The target is the cell division protein ZapA from Alphaproteobacteria.

Target sequence: MGSLTVKVNGRSYPIICGDGEESHLEYLAEFVDKKVLDLTESVGNASEGQLLLMACLLIADDLSQAYETIEKLRDGADGEGGAPAHDAWAEKLEAIAQKLESA

Starting minibinder: SRRERERLVREAYEILQPILKAPYIKARIVRILERIVRALEGEESELVRRVIEAYREILRLFFRQLFGASQ

Predicted structure:
């Protein structure tokens, strides 16, 4: 059995893991910590539980989007349904993000 | 190209204005904005600062939306 201590939002959590899982769990904890720290800097006076829940919701939404993308690729994706204002904004922002992320 | 990046940042800022006044904010928008802000890390233009500030306000509004009254 292996062990490590991860830090999320300034709090340390000792955890026990299978041998060889340490690096992966450290990466996951760092991913979660980055989300929480970004929220903490923006949202003052928030309880730790609320910050963690908001981070979890955003991570879960990332997962949901990944599933939608996978389904789109498998189905030959022509999912141009009607778009309320949020969908139009999201499409434009997505294009901007992709262009900024490509060198 | 620096000119292309300036155009993209200006476009993002313009889209953020109606989002800031929307009755609610979808998590998908927050997620995409996080990617945009991450791609702009280290840039020091005034317009980039404005985009980052708008993003942080969107995070505050999204938090209030999720949990209701202020804390």
């Amino acid at each position: 059995m292996g062990s490590l201590t991860v830090k999320v939002n300034g709090r340390s959590y000792p955890i026990i893991c299978g041998d060889g899982e340490e690096s992966h769990l450290e990466y996951l904890a760092e991913f979660v910590d980055k989300k929480v720290l970004d929220l903490t800097e923006s949202v003052g006076n928030a309880s730790e539980g609320q910050l963690l829940l908001m981070a979890c919701l955003l991570i879960a939404d990332d997962l949901s989007q990944a599933y939608e993308t996978i389904e789109k690729l498998r189905d030959g994706a022509d999912g141009e349904g009607g778009a309320p204002a949020h969908d139009a904004w999201a499409e434009k922002l997505e294009a901007i993000a992709q262009k900024l992320e490509s060198a | 190209s620096r000119r292309e990046r300036e155009r993209l940042v200006r476009e993002a800022y313009e889209i953020l204005q109606p989002i800031l006044k929307a009755p609610y904010i979808k998590a998908r928008i927050v997620r995409i904005l996080e990617r945009i802000v991450r791609a702009l890390e280290g840039e020091e233009s005034e317009l980039v600062r404005r985009v980052i500030e708008a993003y942080r306000e969107i995070l505050r509004l999204f938090f209030r939306q999720l949990f209701g009254a202020s804390q």

All structures and binding effects here are model predictions, so experiments might show something different.

## Mutant 1: two helices and a loop

We begin with p.Glu4Asp/p.Lys26Ser/p.Ile32Leu/p.Leu66Glu. In the starting binder, our first reference, Glu4 grazes ZapA's Lys99, and Lys26 meets its His86 and Asp87. Ile32 rests on target Ala90, Leu93 and Glu94, and Leu66 on target Met54 and Leu57.

Mutant and reference come out about equivalent in predicted binding, so the reference stays. Leu32 keeps the same partners, while the salt bridge to target Asp87 disappears. A new one from binder Arg28 to target Glu94 may compensate.

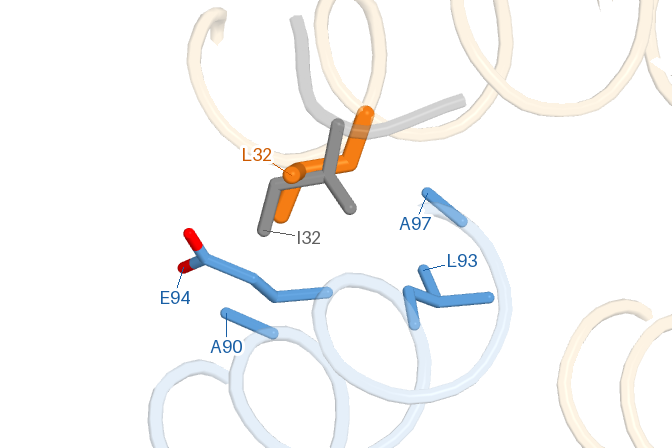
The p.Ile32Leu site, with the old side chain gray, the new one orange, and target Ala90, Leu93, Glu94 and Ala97 blue. These views use one predicted model apiece and draw its polar contacts as dashes; the discussion ignores those that don't recur across predictions.

## Mutant 2: position 56

The mutation p.Arg56Lys replaces an arginine that pairs with target Glu41 and leans on Ser42. Put simply, the binder is predicted to stick much as before, and the change is dropped. Lysine only brushes Ser42, suggesting that the lost salt bridge contributes little.

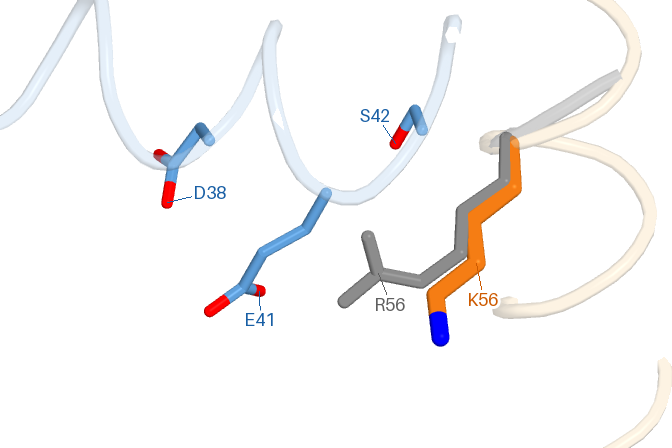
p.Arg56Lys beside target Asp38, Glu41 and Ser42.

## Mutant 3: position 25

Next, p.Ile25Val shortens a loop residue that hardly reaches target His86. It yields a binder expected to grip about as firmly as the reference, which stands. Valine is similarly peripheral, so there is probably little to gain or lose.

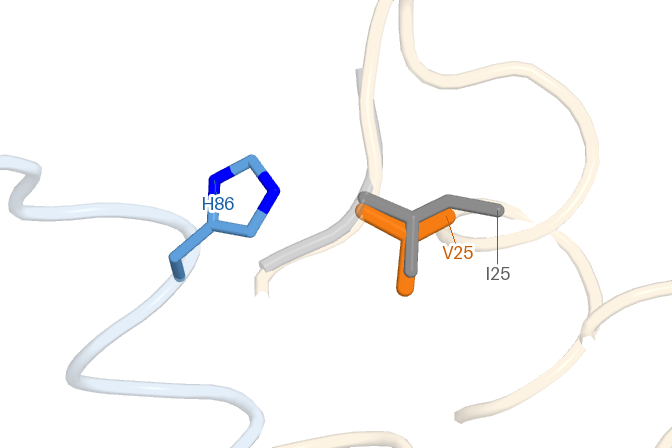
p.Ile25Val near target His86.

## Mutant 4: position 31

In the binder's second helix, p.Arg31Ser removes an arginine that forms salt bridges with target Asp61 and Asp62 and touches Gln65. According to the structural model, binding increases, and this mutant becomes the reference.

Serine hydrogen-bonds to target Asp62, while binder Ile29 leaves target His86. A small polar group may fit this acidic patch more comfortably than a long, flexible one, even without the complementary charge.

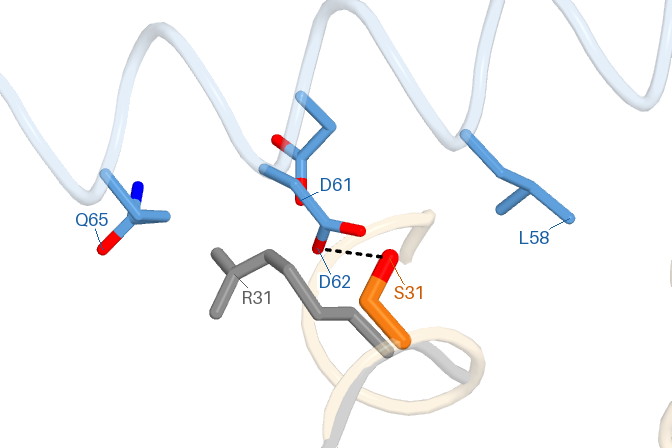
p.Arg31Ser with target Leu58, Asp61, Asp62 and Gln65.

## Mutant 5: across the binder

Now consider p.Leu8Gln/p.Ile36Trp/p.Glu41Tyr/p.Phe67Leu. Leu8 lies against target Ile96, Lys99 and Leu100, Ile36 against target Leu93, Ile96 and Ala97, and Phe67 against target Gln50 and Leu53. The binder's Glu41 has no lasting partner.

Predicted binding heads sharply downward, and the mutant is discarded. The model cannot place it reliably, so its contacts are unknown. Polar glutamine and bulky tryptophan could both disrupt a hydrophobic surface, but no mutation can be singled out.

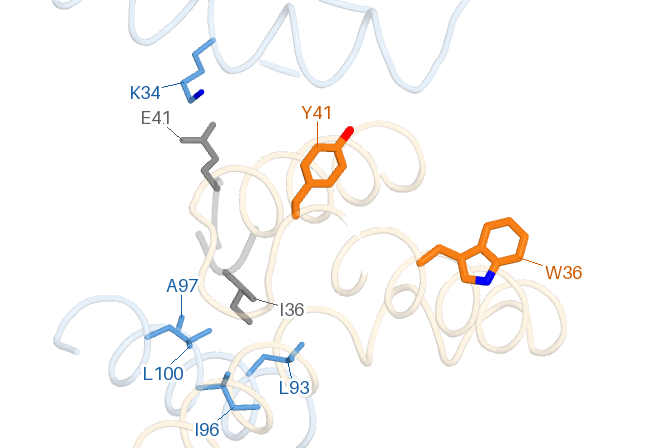
p.Ile36Trp and p.Glu41Tyr laid onto the reference pose, with target Lys34, Leu93, Ile96, Ala97 and Leu100.

## Mutant 6: position 5

With p.Arg5Lys, the first helix gives up an arginine that touches target Leu100 and hydrogen-bonds to its backbone. The computed comparison is roughly a tie, so arginine stays. Lysine merely skims Leu100, which suggests the hydrogen bond is dispensable.

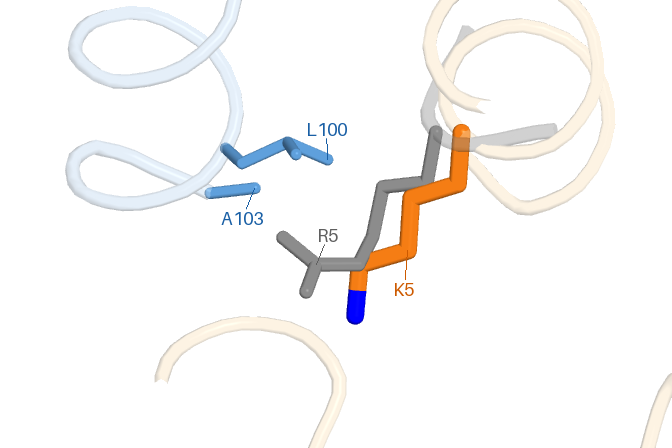
p.Arg5Lys near target Leu100 and Ala103.

## Mutant 7: position 29

The mutation p.Ile29Asn puts an amide where isoleucine contacts target Trp89, Ala90 and Leu93. In short, the binder is predicted to stick more tightly, and we have a new reference.

Asn29 hydrogen-bonds to the backbone of target Ala90 and still touches Leu93. Nearby, binder Arg28 gains salt bridges to target Asp61 and Glu68, and binder Ser31 bonds to Asp61, while the binder's loop releases target His86. This polar network plausibly outweighs the lost hydrophobic contact.

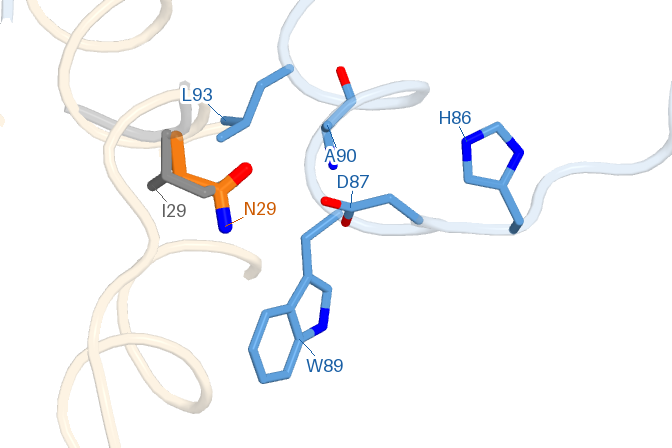
p.Ile29Asn among target His86, Trp89, Ala90 and Leu93.

## Mutant 8: position 34

In p.Glu34Leu, the outgoing glutamate pairs with target Lys35 but also sits near the like charges of Asp38 and Asp62. The resulting binder grips less firmly than the reference in the model and is set aside.

Leucine rests against target Asp38, which also gains a salt bridge from binder Arg38. Apparently that does not repay losing the Lys35 pairing and placing a greasy group among charges.

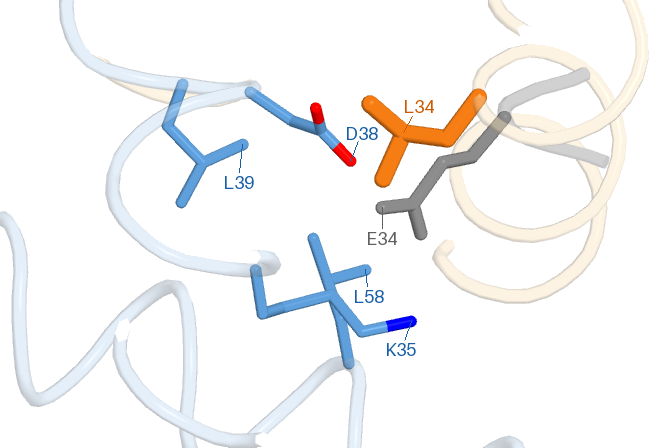
p.Glu34Leu with target Lys35, Asp38, Leu39 and Leu58.

## Mutant 9: position 63

On the third helix, p.Phe63His alters a ring nestled among target Val43, Ala46, Gln50 and Met54. The model finds binding essentially unaffected, and the reference holds. Histidine occupies the same site and hydrogen-bonds to Gln50, perhaps balancing its weaker hydrophobic character.

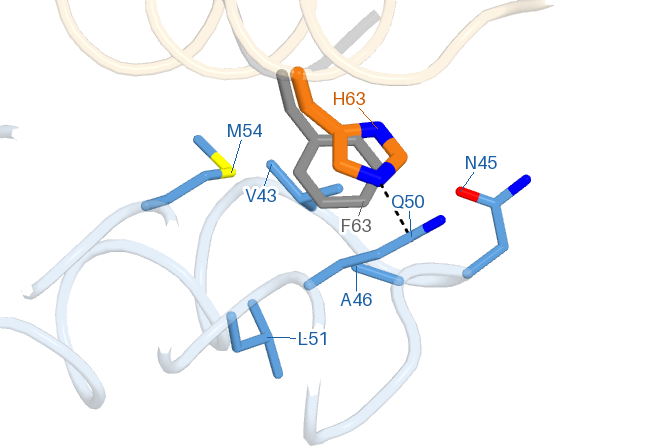
p.Phe63His among target Val43, Ala46, Gln50 and Met54.

## Mutant 10: second and third helices

Here the set is p.Ala27Gly/p.Arg28Ala/p.Ile32Val/p.Leu66Gln. Ala27 grazes target Leu58 and Asp61, while Arg28 pairs with target Asp61 and Glu68. Ile32 contacts target Ala90, Leu93 and Glu94, and Leu66 meets target Met54 and Leu57.

The predicted direction is steeply downward, so nothing is kept. Ala28 offers only a backbone hydrogen bond to target Asp61, Val32 retains only target Leu93, and Gln66 disengages. Lost salt bridges and thinner packing are likely contributors, and glycine may loosen the helix, but the effects cannot be separated.

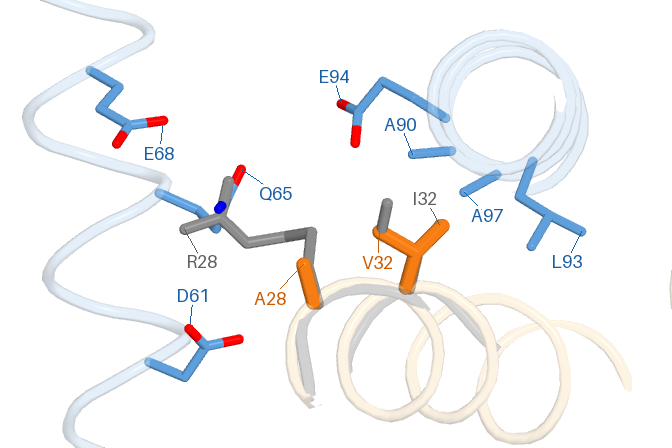
p.Arg28Ala and p.Ile32Val with target Asp61, Glu68, Ala90, Leu93 and Glu94.

## Mutant 11: positions 19 to 36

The combination p.Ile19Gln/p.Lys26Gln/p.Ile32Val/p.Ile36Val changes Ile19, which touches target Trp89, and Lys26, which pairs with target Asp87. Ile32 and Ile36 together cover the target helix from Ala90 to Ala97.

Against the reference, predicted binding is worse, and the mutant is dropped. Both glutamines make only faint contact, Val32 loses target Ala90, and Val36 keeps just target Ala97. Binder Asn29 also loses its hydrogen bond. Valine may be too short for these sites, though neither valine is tested alone.

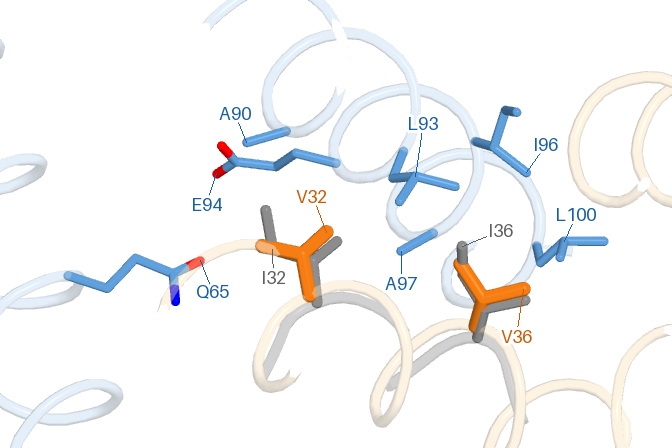
p.Ile32Val and p.Ile36Val facing target Ala90, Leu93, Glu94, Ile96 and Ala97.

## Mutant 12: position 35

The mutation p.Arg35Ile replaces an arginine that bridges to target Glu94 and Glu101 and hydrogen-bonds to Gln65. Put simply, this binder is expected to stick less tightly, so arginine remains.

Isoleucine preserves contact with target Ala97 and Glu101 but makes none of those polar interactions. This acidic stretch seems to reward a long, positively charged side chain.

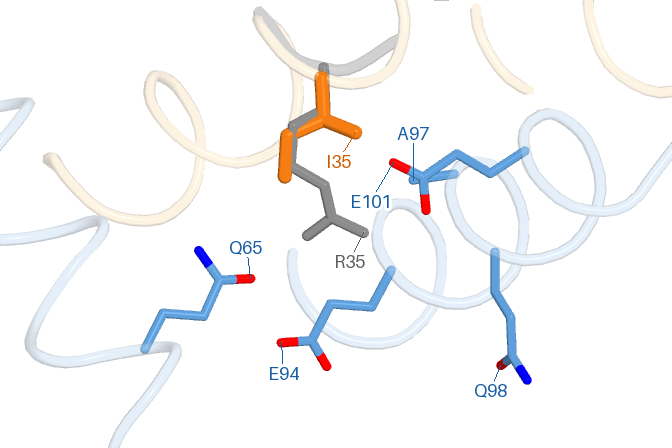
p.Arg35Ile with target Gln65, Glu94, Ala97 and Glu101.

## Mutant 13: position 67

With p.Phe67Tyr, a hydroxyl joins the ring lying against target Gln50 and Leu53. The modelled grip is about as firm as that of the reference, which stays. Tyrosine keeps those neighbors and hydrogen-bonds to the Gln50 backbone, a gain possibly offset by stripping water from the hydroxyl.

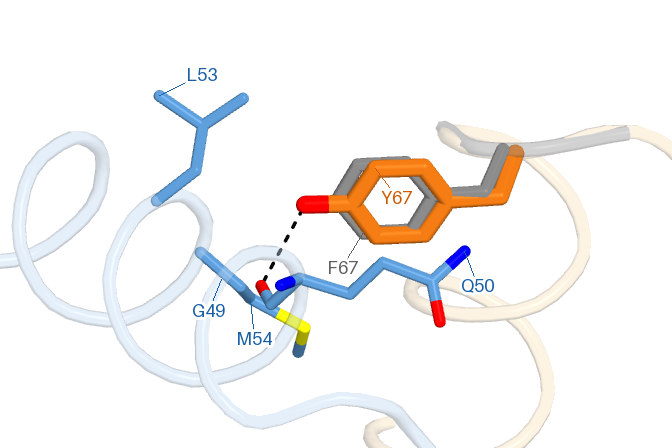
p.Phe67Tyr beside target Gly49, Gln50, Leu53 and Met54.

## Mutant 14: positions 27 to 63

In p.Ala27Val/p.Ile32Leu/p.Arg56Lys/p.Phe63His, one new mutation joins three familiar ones. Ala27 only skims target Leu58 and Asp61. Ile32 sits by target Leu93, Arg56 pairs with target Glu41, and Phe63 lies among target Val43, Ala46, Gln50 and Met54.

According to the model, binding increases, and all four mutations enter the reference. Val27 now rests against target Asp61, and Leu32 keeps isoleucine's partners. Lys56 touches target Ser42 without the salt bridge, and His63 hydrogen-bonds to target Gln50. Elsewhere, binder Arg35 loses target Glu94, and target Met54 trades binder Phe62 and Leu66 for Phe67.

Val27 is a tempting explanation, since the other mutations appear in neutral mutants. But it is never tested alone, and the gain may depend on the combination.

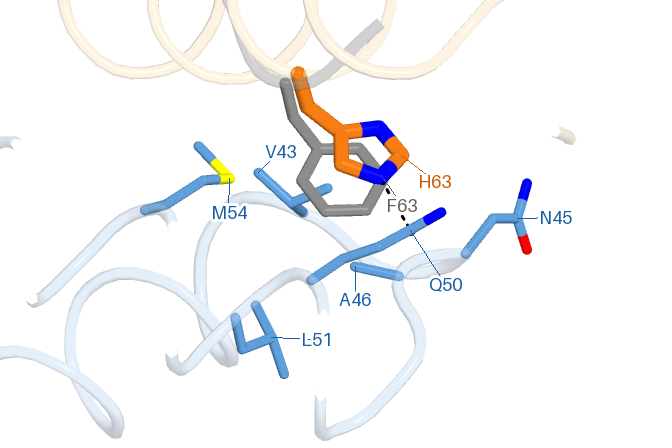
The p.Phe63His site with target Val43, Ala46, Gln50 and Met54.

## Mutant 15: loop and second helix

Next comes p.Lys26Gln/p.Val30Ala/p.Ser31His/p.Arg38Gln. Lys26 pairs with target Asp87, Val30 touches target Leu58, Ser31 bonds to target Asp61, and Arg38 sits near the like charge of target Lys35.

Predicted binding moves downward, and the reference stands. Gln26 loses the salt bridge, Ala30 scarcely reaches Leu58, and Gln38 brushes target Asp38. His31 hydrogen-bonds to target Asp61 and Asp62. A preference for small residues at 31 would fit both this result and arginine's, but the weakened contacts at 26 and 30 could equally be responsible.

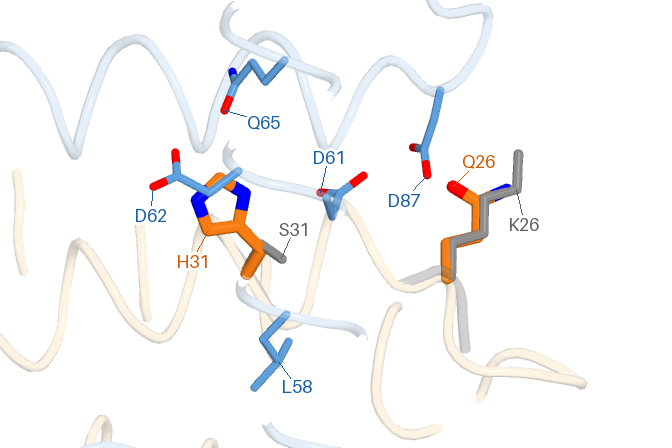
p.Ser31His and p.Lys26Gln with target Leu58, Asp61, Asp62, Gln65 and Asp87.

## Mutant 16: position 4

The mutation p.Glu4Ile changes a first-helix residue in glancing contact with target Lys99. Mutant and reference are computed to be about equivalent, so glutamate stays. Isoleucine finds no stable partner, probably because this position lies at the rim of the interface.

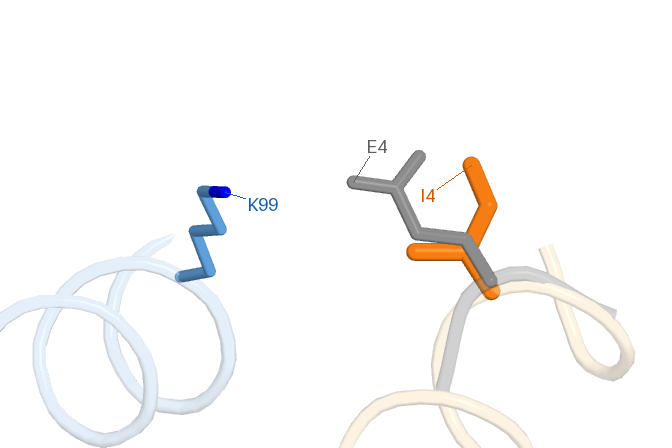
p.Glu4Ile near target Lys99.

## What ZapA wants from a binder

The best design is mutant 14, which carries p.Ala27Val/p.Ile29Asn/p.Arg31Ser/p.Ile32Leu/p.Arg56Lys/p.Phe63His relative to the start. It is predicted to bind far better than the starting binder, with a confidently modelled interface.

Final sequence: SRRERERLVREAYEILQPILKAPYIKVRNVSLLERIVRALEGEESELVRRVIEAYKEILRLFHRQLFGASQ

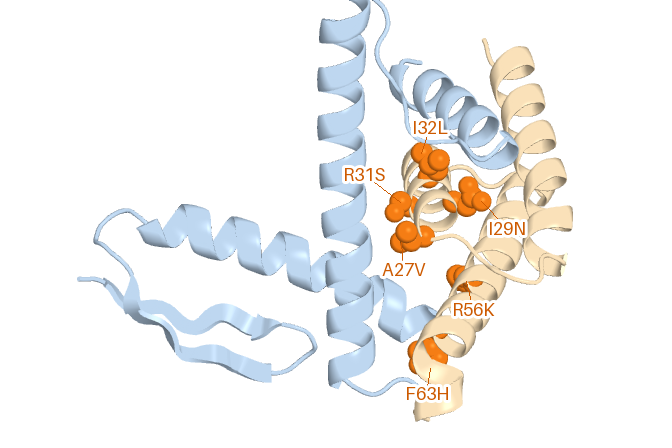
The final complex, with ZapA pale blue, the binder pale orange, and side chains that differ from the start as orange spheres.

The predictions favor hydrophobic cover along the target helix from Trp89 to Leu100, supplied by binder Leu8, Ile15, Ile19, Leu33, Ile36 and either leucine or isoleucine at 32. On the third helix, rings at 63 and 67 meet the patch around target Gln50 and Met54, where histidine and tyrosine, respectively, do about as well as phenylalanine.

The clearest single-mutation evidence concerns the binder's second helix. There the predictions favor asparagine at 29 to reach the Ala90 backbone, and a small polar serine at 31 beside target Asp61 and Asp62. They also favor glutamate at 34 facing target Lys35 and arginine at 35 facing target Glu101. Binder Arg28 probably helps too, through target Asp61 and Glu68, while positions 4, 5, 25 and 56 tolerate the swaps tried.

The model argues against hydrophobic replacements at binder positions 34 and 35. More tentatively, because the evidence comes from combined mutations, it disfavors shrinking 28 or 32, resizing 36, and putting polar side chains at 8 or 19.